The binder covers a surface of TusC, a sulfurtransferase complex subunit from Alteromonadaceae, where a helix bearing acidic and aromatic side chains lies beside largely hydrophobic strands. All structures and binding outcomes here are computed, not measured.

Target: MATLLIRQTHSPYDSSDASEGLDFALGATNFGHNVIVLFSGRGVLQLLNNQAPPAGTKNHAKRLNLLPLYDIEKCYVCSRSLTDFFPAALSDPTLLMNVVKPIETKEIASLLSQVDHVVTF

Starting 88-residue minibinder: SRRRMSEEEGEALIERALRNPDGMTPDEKFDLIVFLMSISRRVRKLVVRELRKAREKAGGDPEKLRREVAAAFRKVFRILVRALARAQ

Co-folded model of the target and the binder:
């Protein structure tokens, strides 16, 4: 089938973009496509380990831990974006969820050339 | 190697959908939906809404979820073809 790169570029609680991107990724894999997720820009803030979500909202981090259960094993975080938007994770790696692997700009460019679709949220 | 769909490829899918929607494969229909999502936030919200409904209808059953997701994408495709036709 197709291979999709889902870019997560928004923080988890400022808008619906983060939850929409996750719902689309889960839908695409259930349609039978290969799905890769890349966290970049402010989207790296979704990866805060042990989040305390606003009252009455779902814990987005718990939802992200479901990705491997849906055979979405290629989850990446842009290393440059961590430096720019989540520098605390560089000092304390336990702040970063372990479902993702850091990836460098050159490797991101290679991914972008290999996928059939890029869908940005 | 694979590559991103270009704007020209997306526009060609639009033309095929307008001329012969029933002749498109499921993968071609999906490709059109993704292209339209890339240029319209309204299409993105439609797709996400239908996928959320599909998950709710499936009630945790993995096989039913696959069927409901396929039905959701078919429904989105029909809606989008009608919208494109009205825009002609």

Each round edits the parent, the best binder so far.

## Round 1

Q: Binder loop residue Arg4 grazes target Val118, and Met37 in helix 2 rests on target Phe24. Should I prioritize p.Arg4Lys + p.Met37Phe?

A: No, predicted binding falls sharply. Lys4 brushes target Val115 and Asp116. Phe37 adds target Val119 and Phe121, but two salt bridges from helix 3 disappear, perhaps displaced by the ring.

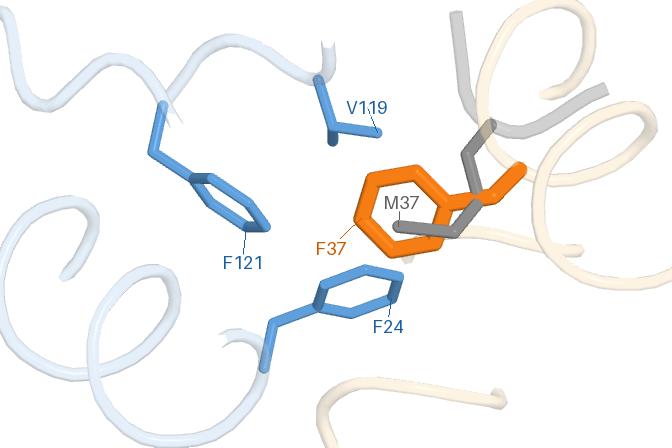
The p.Met37Phe edit beside target Phe24, Val119 and Phe121, with the old side chain gray, the new orange and target residues blue. Dashes in these pictures mark polar contacts in a single prediction; only those that persist from model to model count as bonds in the text.

## Round 2

Q: Binder Val47 (helix 3) meets target Phe24, and Val69 (helix 4) meets target Asn30 and Phe31. What does p.Val47Asn + p.Val69Ala do to complex formation?

A: It is predicted to be strongly disfavoured. No reliable binding arrangement emerges, plausibly because both edits reduce hydrophobic cover for the target's rings.

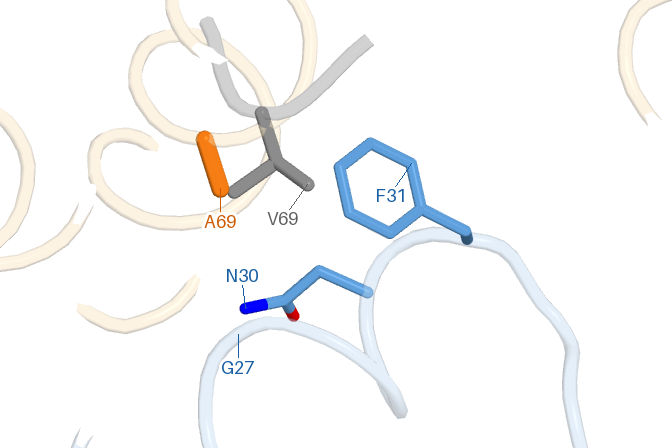
The p.Val69Ala edit near target Gly27, Asn30 and Phe31.

## Round 3

Q: Binder Arg44 (helix 3) forms salt bridges with target Asp17 and Glu20 and touches Phe121; binder Val81 has no stable partner. How does p.Arg44Ala + p.Val81Ala affect binding?

A: Very negatively, the prediction says. Neither alanine holds a target contact, suggesting that the long arginine is missed.

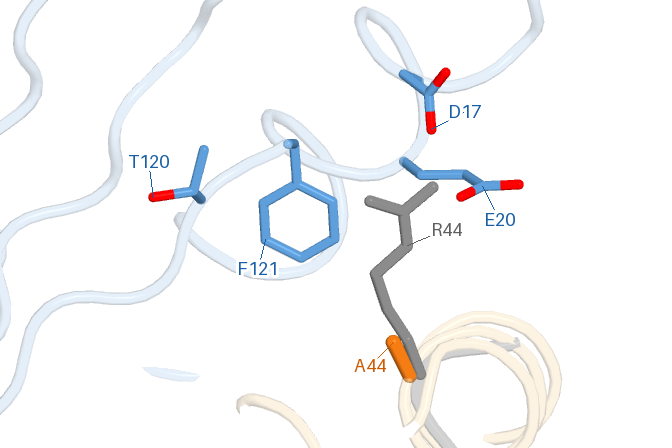
The p.Arg44Ala edit near target Asp17, Glu20 and Phe121.

## Round 4

Q: Binder loop residue Arg2 skims target Ser113, Val115 and Asp116, and Val34 (helix 2) contacts target His117. Does p.Arg2His + p.Val34Arg make a better binder?

A: No, a much worse one is predicted. His2 gains a backbone hydrogen bond to target Val115 and Arg34 bonds to target His117, but binder Phe73 leaves target Phe24. Arginine may crowd position 34.

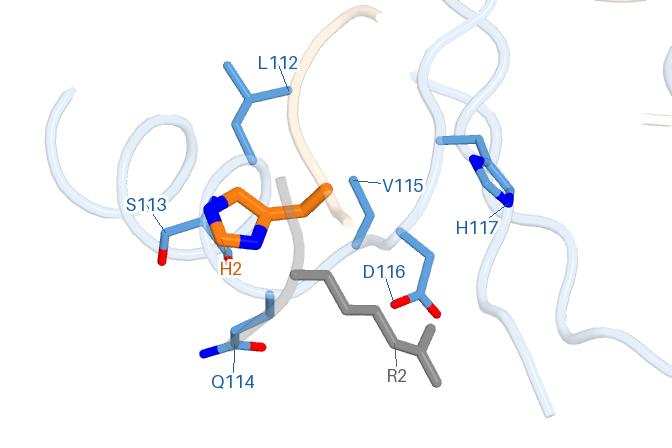
The p.Arg2His edit near target Ser113, Val115 and Asp116, with the old binder overlaid on the new pose.

## Round 5

Q: Binder Asp31 (helix 2) hydrogen-bonds to target His117, and Arg44 pairs with target Asp17 and Glu20. Should I prioritize p.Asp31Gln + p.Arg44Ile?

A: No, expected binding drops steeply. Gln31 still touches target His117, and Ile44 target Phe121, but this packing apparently cannot replace their lost polar bonds.

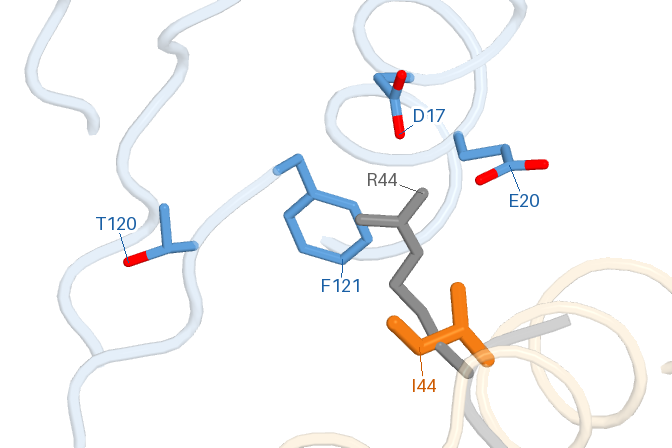
The p.Arg44Ile edit near target Asp17, Glu20 and Phe121.

## Round 6

Q: Binder loop residue Met5 lies against target His117, and Lys45 (helix 3) bonds to target Ser16 and Glu20. What does p.Met5Ile + p.Lys45Arg do to complex formation?

A: It is predicted to be disfavoured. Ile5 keeps its partner, but Arg45 only grazes target Glu20. Preserving charge seemingly fails to preserve the salt bridge's geometry.

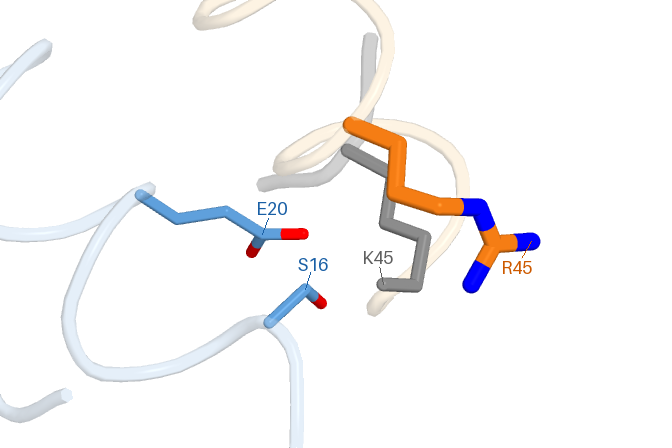
The p.Lys45Arg edit near target Ser16 and Glu20.

## Round 7

Q: Binder Asp31 bonds to target His117, and Arg55 (helix 3) pairs with target Asp23 near the like-charged target Arg63. What is the impact of p.Asp31His + p.Arg55Lys on binding?

A: Positive, by prediction, and this design becomes the parent. His31 keeps the hydrogen bond and adds packing against target Ala2 and Asp116. Lys55 stays near target Arg63, but it and binder Arg44 lose their salt bridges. The broader packing may outweigh that, though neither edit is tested alone.

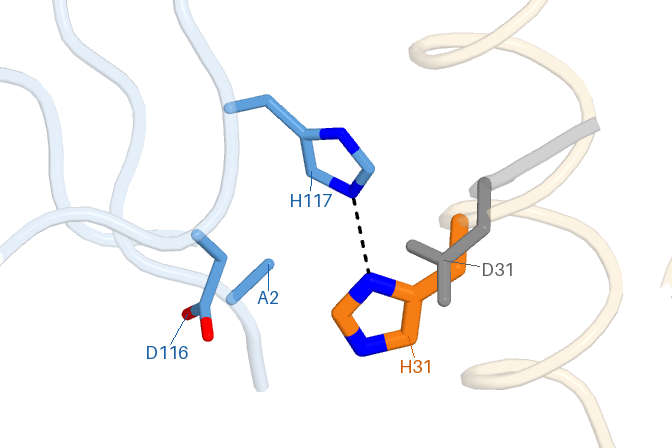
The p.Asp31His edit near target Ala2, Asp116 and His117.

## Round 8

Q: Binder Phe30 (helix 2) nestles among target Ala2, Leu4, Phe31 and His33; binder Arg52 (helix 3) bonds to target Ser19 and Asp23. Does p.Phe30Tyr + p.Arg52Lys improve the binder?

A: No, it is predicted to be far worse, and it cannot be placed reliably. The added hydroxyl may suit the hydrophobic site poorly, while lysine offers fewer hydrogen bonds than arginine.

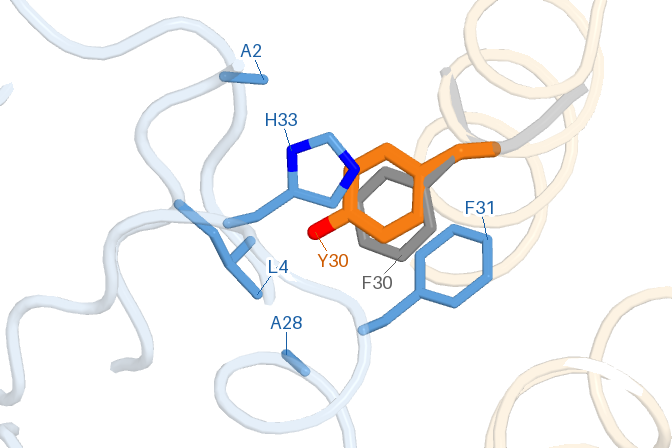
The p.Phe30Tyr edit near target Ala2, Leu4, Phe31 and His33.

## Round 9

Q: Binder Arg41 (helix 3) pairs with target Asp17, and Lys55 sits near target Arg63. Should I prioritize p.Arg41Lys + p.Lys55Leu?

A: No, modelled binding falls greatly. Leu55 lies against target Asp23, an awkward partner for a hydrocarbon. Lys41 hardly reaches target Asp17, possibly because it is shorter.

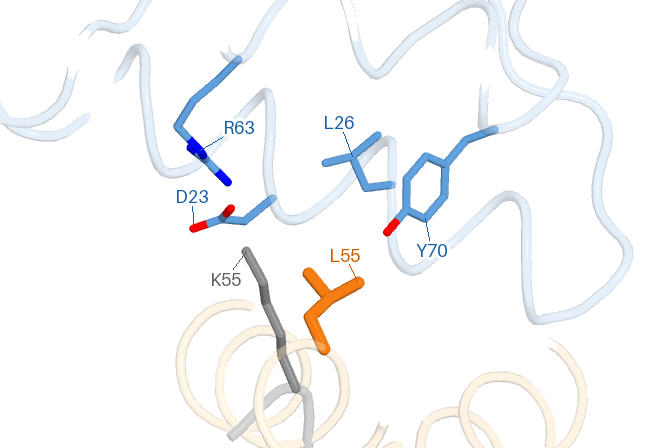
The p.Lys55Leu edit near target Asp23 and Arg63.

## Round 10

Q: Binder Phe30 contacts target Ala2, Leu4, Phe31 and His33; binder Val34 touches target Leu4 and His117. What does p.Phe30Met + p.Val34Trp do to complex formation?

A: It is predicted to be heavily disfavoured. Met30 retains only target Phe31, while Trp34 spreads onto target Phe24 and His33. Helix 4 loses contacts with both target phenylalanines, so tryptophan may act as a wedge.

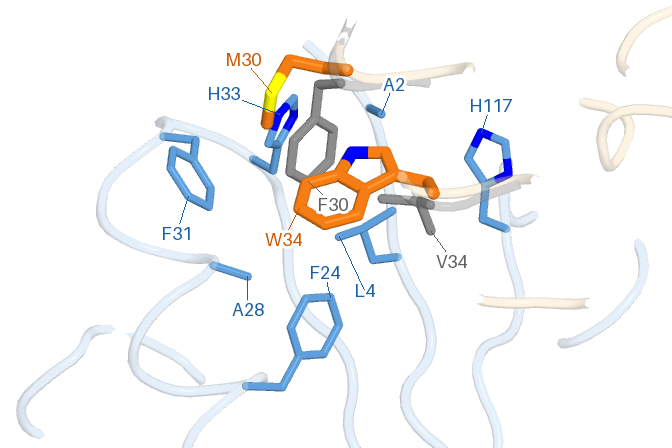
The p.Phe30Met + p.Val34Trp edits near target Leu4, Phe24, Phe31 and His117.

## Round 11

Q: Binder Val43 (helix 3) has no lasting target contact, and Arg66 (helix 4) brushes target Asn30. How does p.Val43Ala + p.Arg66Lys affect binding?

A: Negligibly, according to the prediction, so the parent stays. Ala43 remains unengaged and Lys66 still brushes target Asn30, suggesting that both positions are peripheral.

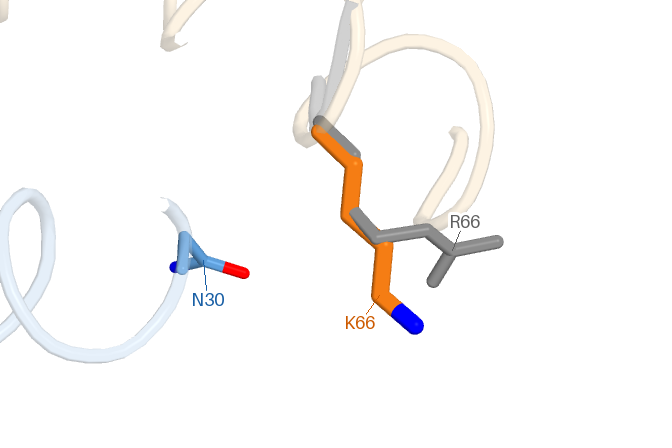
The p.Arg66Lys edit near target Asn30.

## Round 12

Q: Binder Ser1 grazes target Gln114, and Arg52 bonds to target Ser19 and Asp23. Does p.Ser1Gly + p.Arg52Lys make a better binder?

A: No, a far worse one is expected. Gly1 has no stable partner, and Lys52 scarcely meets target Asp23. Arginine's forked tip probably spans two partners in a way lysine cannot.

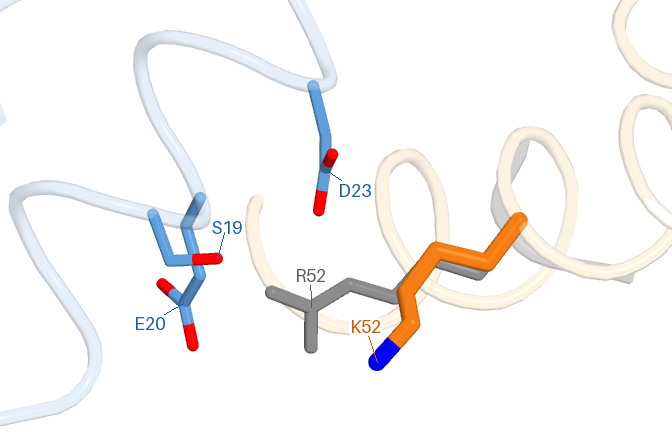
The p.Arg52Lys edit near target Ser19, Glu20 and Asp23.

## Round 13

Q: Binder Arg3 skims target Ser113, Val115 and Asp116; binder Arg4 shares a backbone hydrogen bond with target Val115. Should I prioritize p.Arg3Tyr + p.Arg4Gln?

A: No, predicted binding falls. Tyr3 holds no contact, Gln4 merely brushes target Asp116, and binder Met5 loses its backbone bond there. A loosened loop may explain the decline, even though binder Arg44 regains its salt bridges.

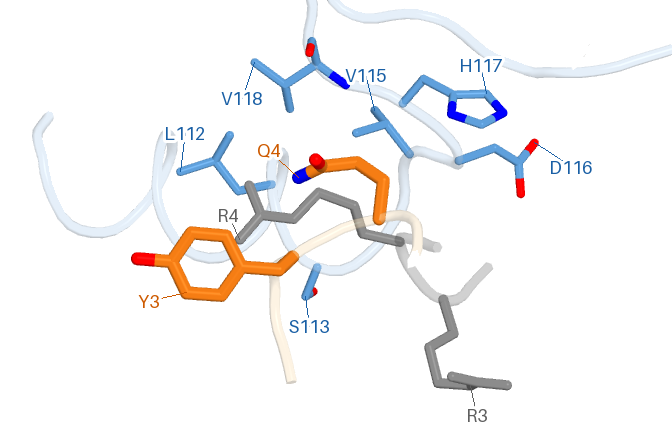
The p.Arg3Tyr + p.Arg4Gln edits near target Val115, Asp116 and Val118.

## Round 14

Q: Binder Arg3 lightly touches target Ser113, Val115 and Asp116; binder Val34 rests on target Leu4 and His117. What does p.Arg3Gly + p.Val34Ala do to complex formation?

A: It is predicted to be favoured, and this design becomes the parent. Gly3 skims the same stretch, and Ala34 keeps only target His117. The contacts do not explain the gain, though a more flexible loop or less crowding might.

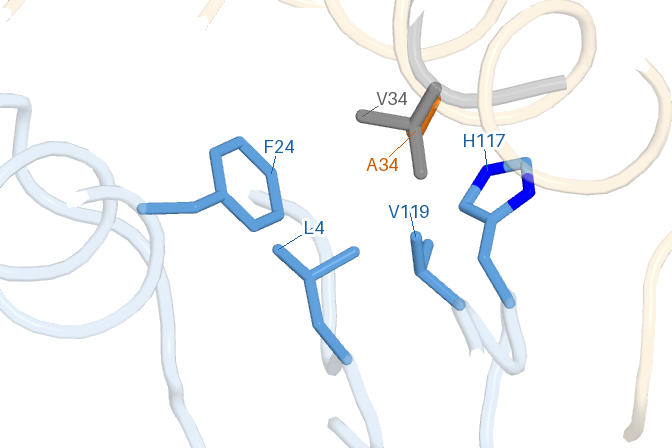
The p.Val34Ala edit near target Leu4 and His117.

## Round 15

Q: Binder Arg52 bonds to target Ser19 and Asp23, and binder Arg66 grazes target Asn30. What is the impact of p.Arg52Leu + p.Arg66Glu on binding?

A: Negative, as modelled. Glu66 stays marginal, while Leu52 touches target Asp23 without either polar bond, which is the likely cost.

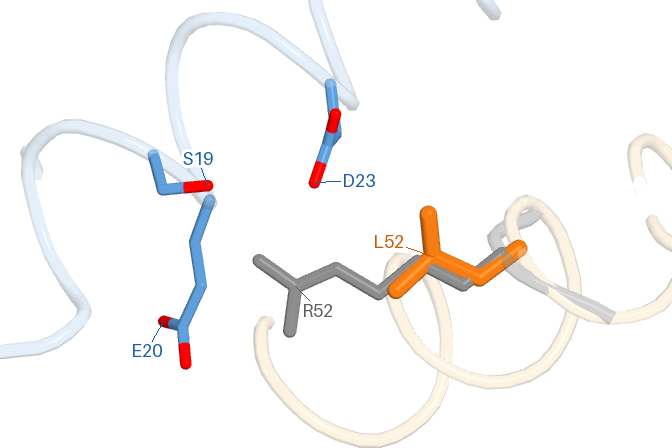
The p.Arg52Leu edit near target Ser19, Glu20 and Asp23.

## Round 16

Q: Binder Met5 has a backbone bond to target Asp116 and leans on His117; binder Lys55 neighbours target Arg63. Does p.Met5His + p.Lys55Glu improve the binder?

A: No, it is predicted to be much worse. His5 disengages, binder Arg4 loses its backbone bond to target Val115, and Glu55 sits near target Asp23. Loop release and repulsion between acids may both contribute.

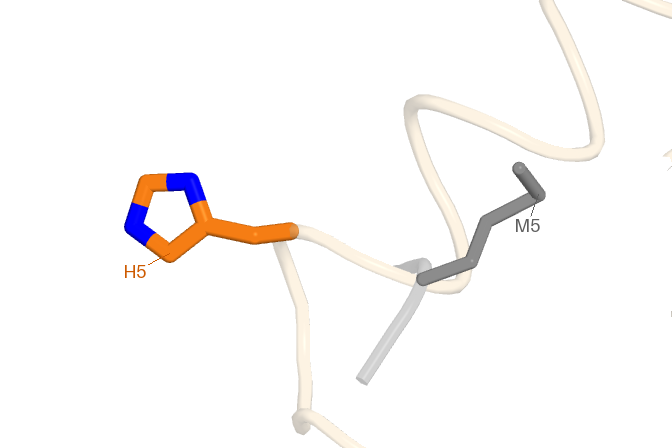
The p.Met5His edit, with the old binder overlaid on the new pose and no target residue near enough to draw.

## Round 17

Q: Binder Asp27 (helix 2) hydrogen-bonds to the backbone of target Met1; binder Phe30 sits among target Ala2, Leu4, Phe31 and His33. Should I prioritize p.Asp27Ser + p.Phe30Leu?

A: No, computed binding drops sharply. No dependable complex emerges, perhaps because the smaller side chains fall short of their partners.

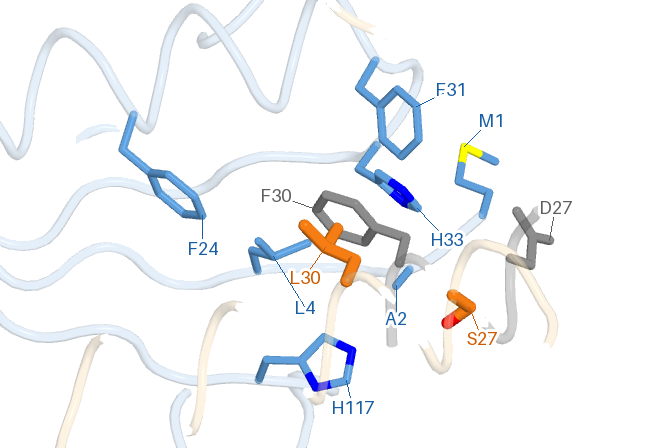
The p.Asp27Ser + p.Phe30Leu edits near target Met1, Leu4, Phe31 and His33.

## What the target wants

The best design comes from round 14 and carries p.Arg3Gly + p.Asp31His + p.Val34Ala + p.Arg55Lys. It is predicted to bind far better than the start, with a confidently modelled interface.

Final binder: SRGRMSEEEGEALIERALRNPDGMTPDEKFHLIAFLMSISRRVRKLVVRELRKAKEKAGGDPEKLRREVAAAFRKVFRILVRALARAQ

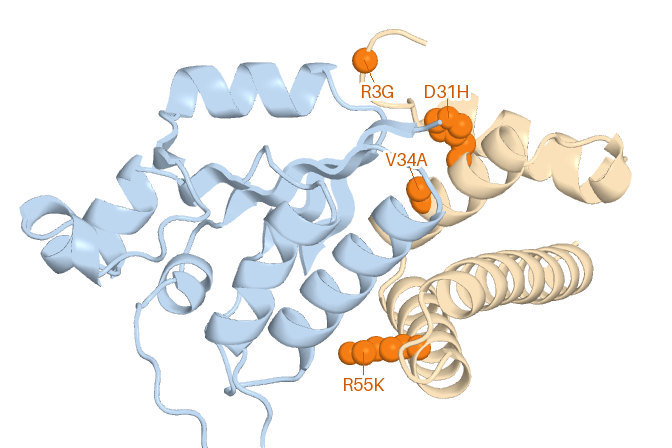
The final complex, with the target pale blue, the binder pale orange and side chains that differ from the start as orange spheres.

Because the edits come in pairs, preferences at single positions are inferences. The predictions favour a hydrophobic centre, with binder Phe30 against target Leu4 and Phe31, and binder Met37, Val47, Leu51, Val69 and Phe73 covering target Phe24 and Phe31. Beside target His117, they favour histidine at binder position 31 and a small side chain at 34.

Along the target's acidic helix, they favour binder Arg41, Lys45 and Arg52, paired respectively with target Asp17, Glu20 and Asp23. Binder Arg44 is also worth keeping, although it ends up against target Val119 and Phe121, bonded to the backbone of target Thr120. Binder Arg4 and Met5 secure the loop through backbone hydrogen bonds.

The predictions argue against replacing binder Phe30, adding bulk at 34 or 37, placing leucine or an acid at 55, and swapping arginine and lysine at 41, 45 or 52.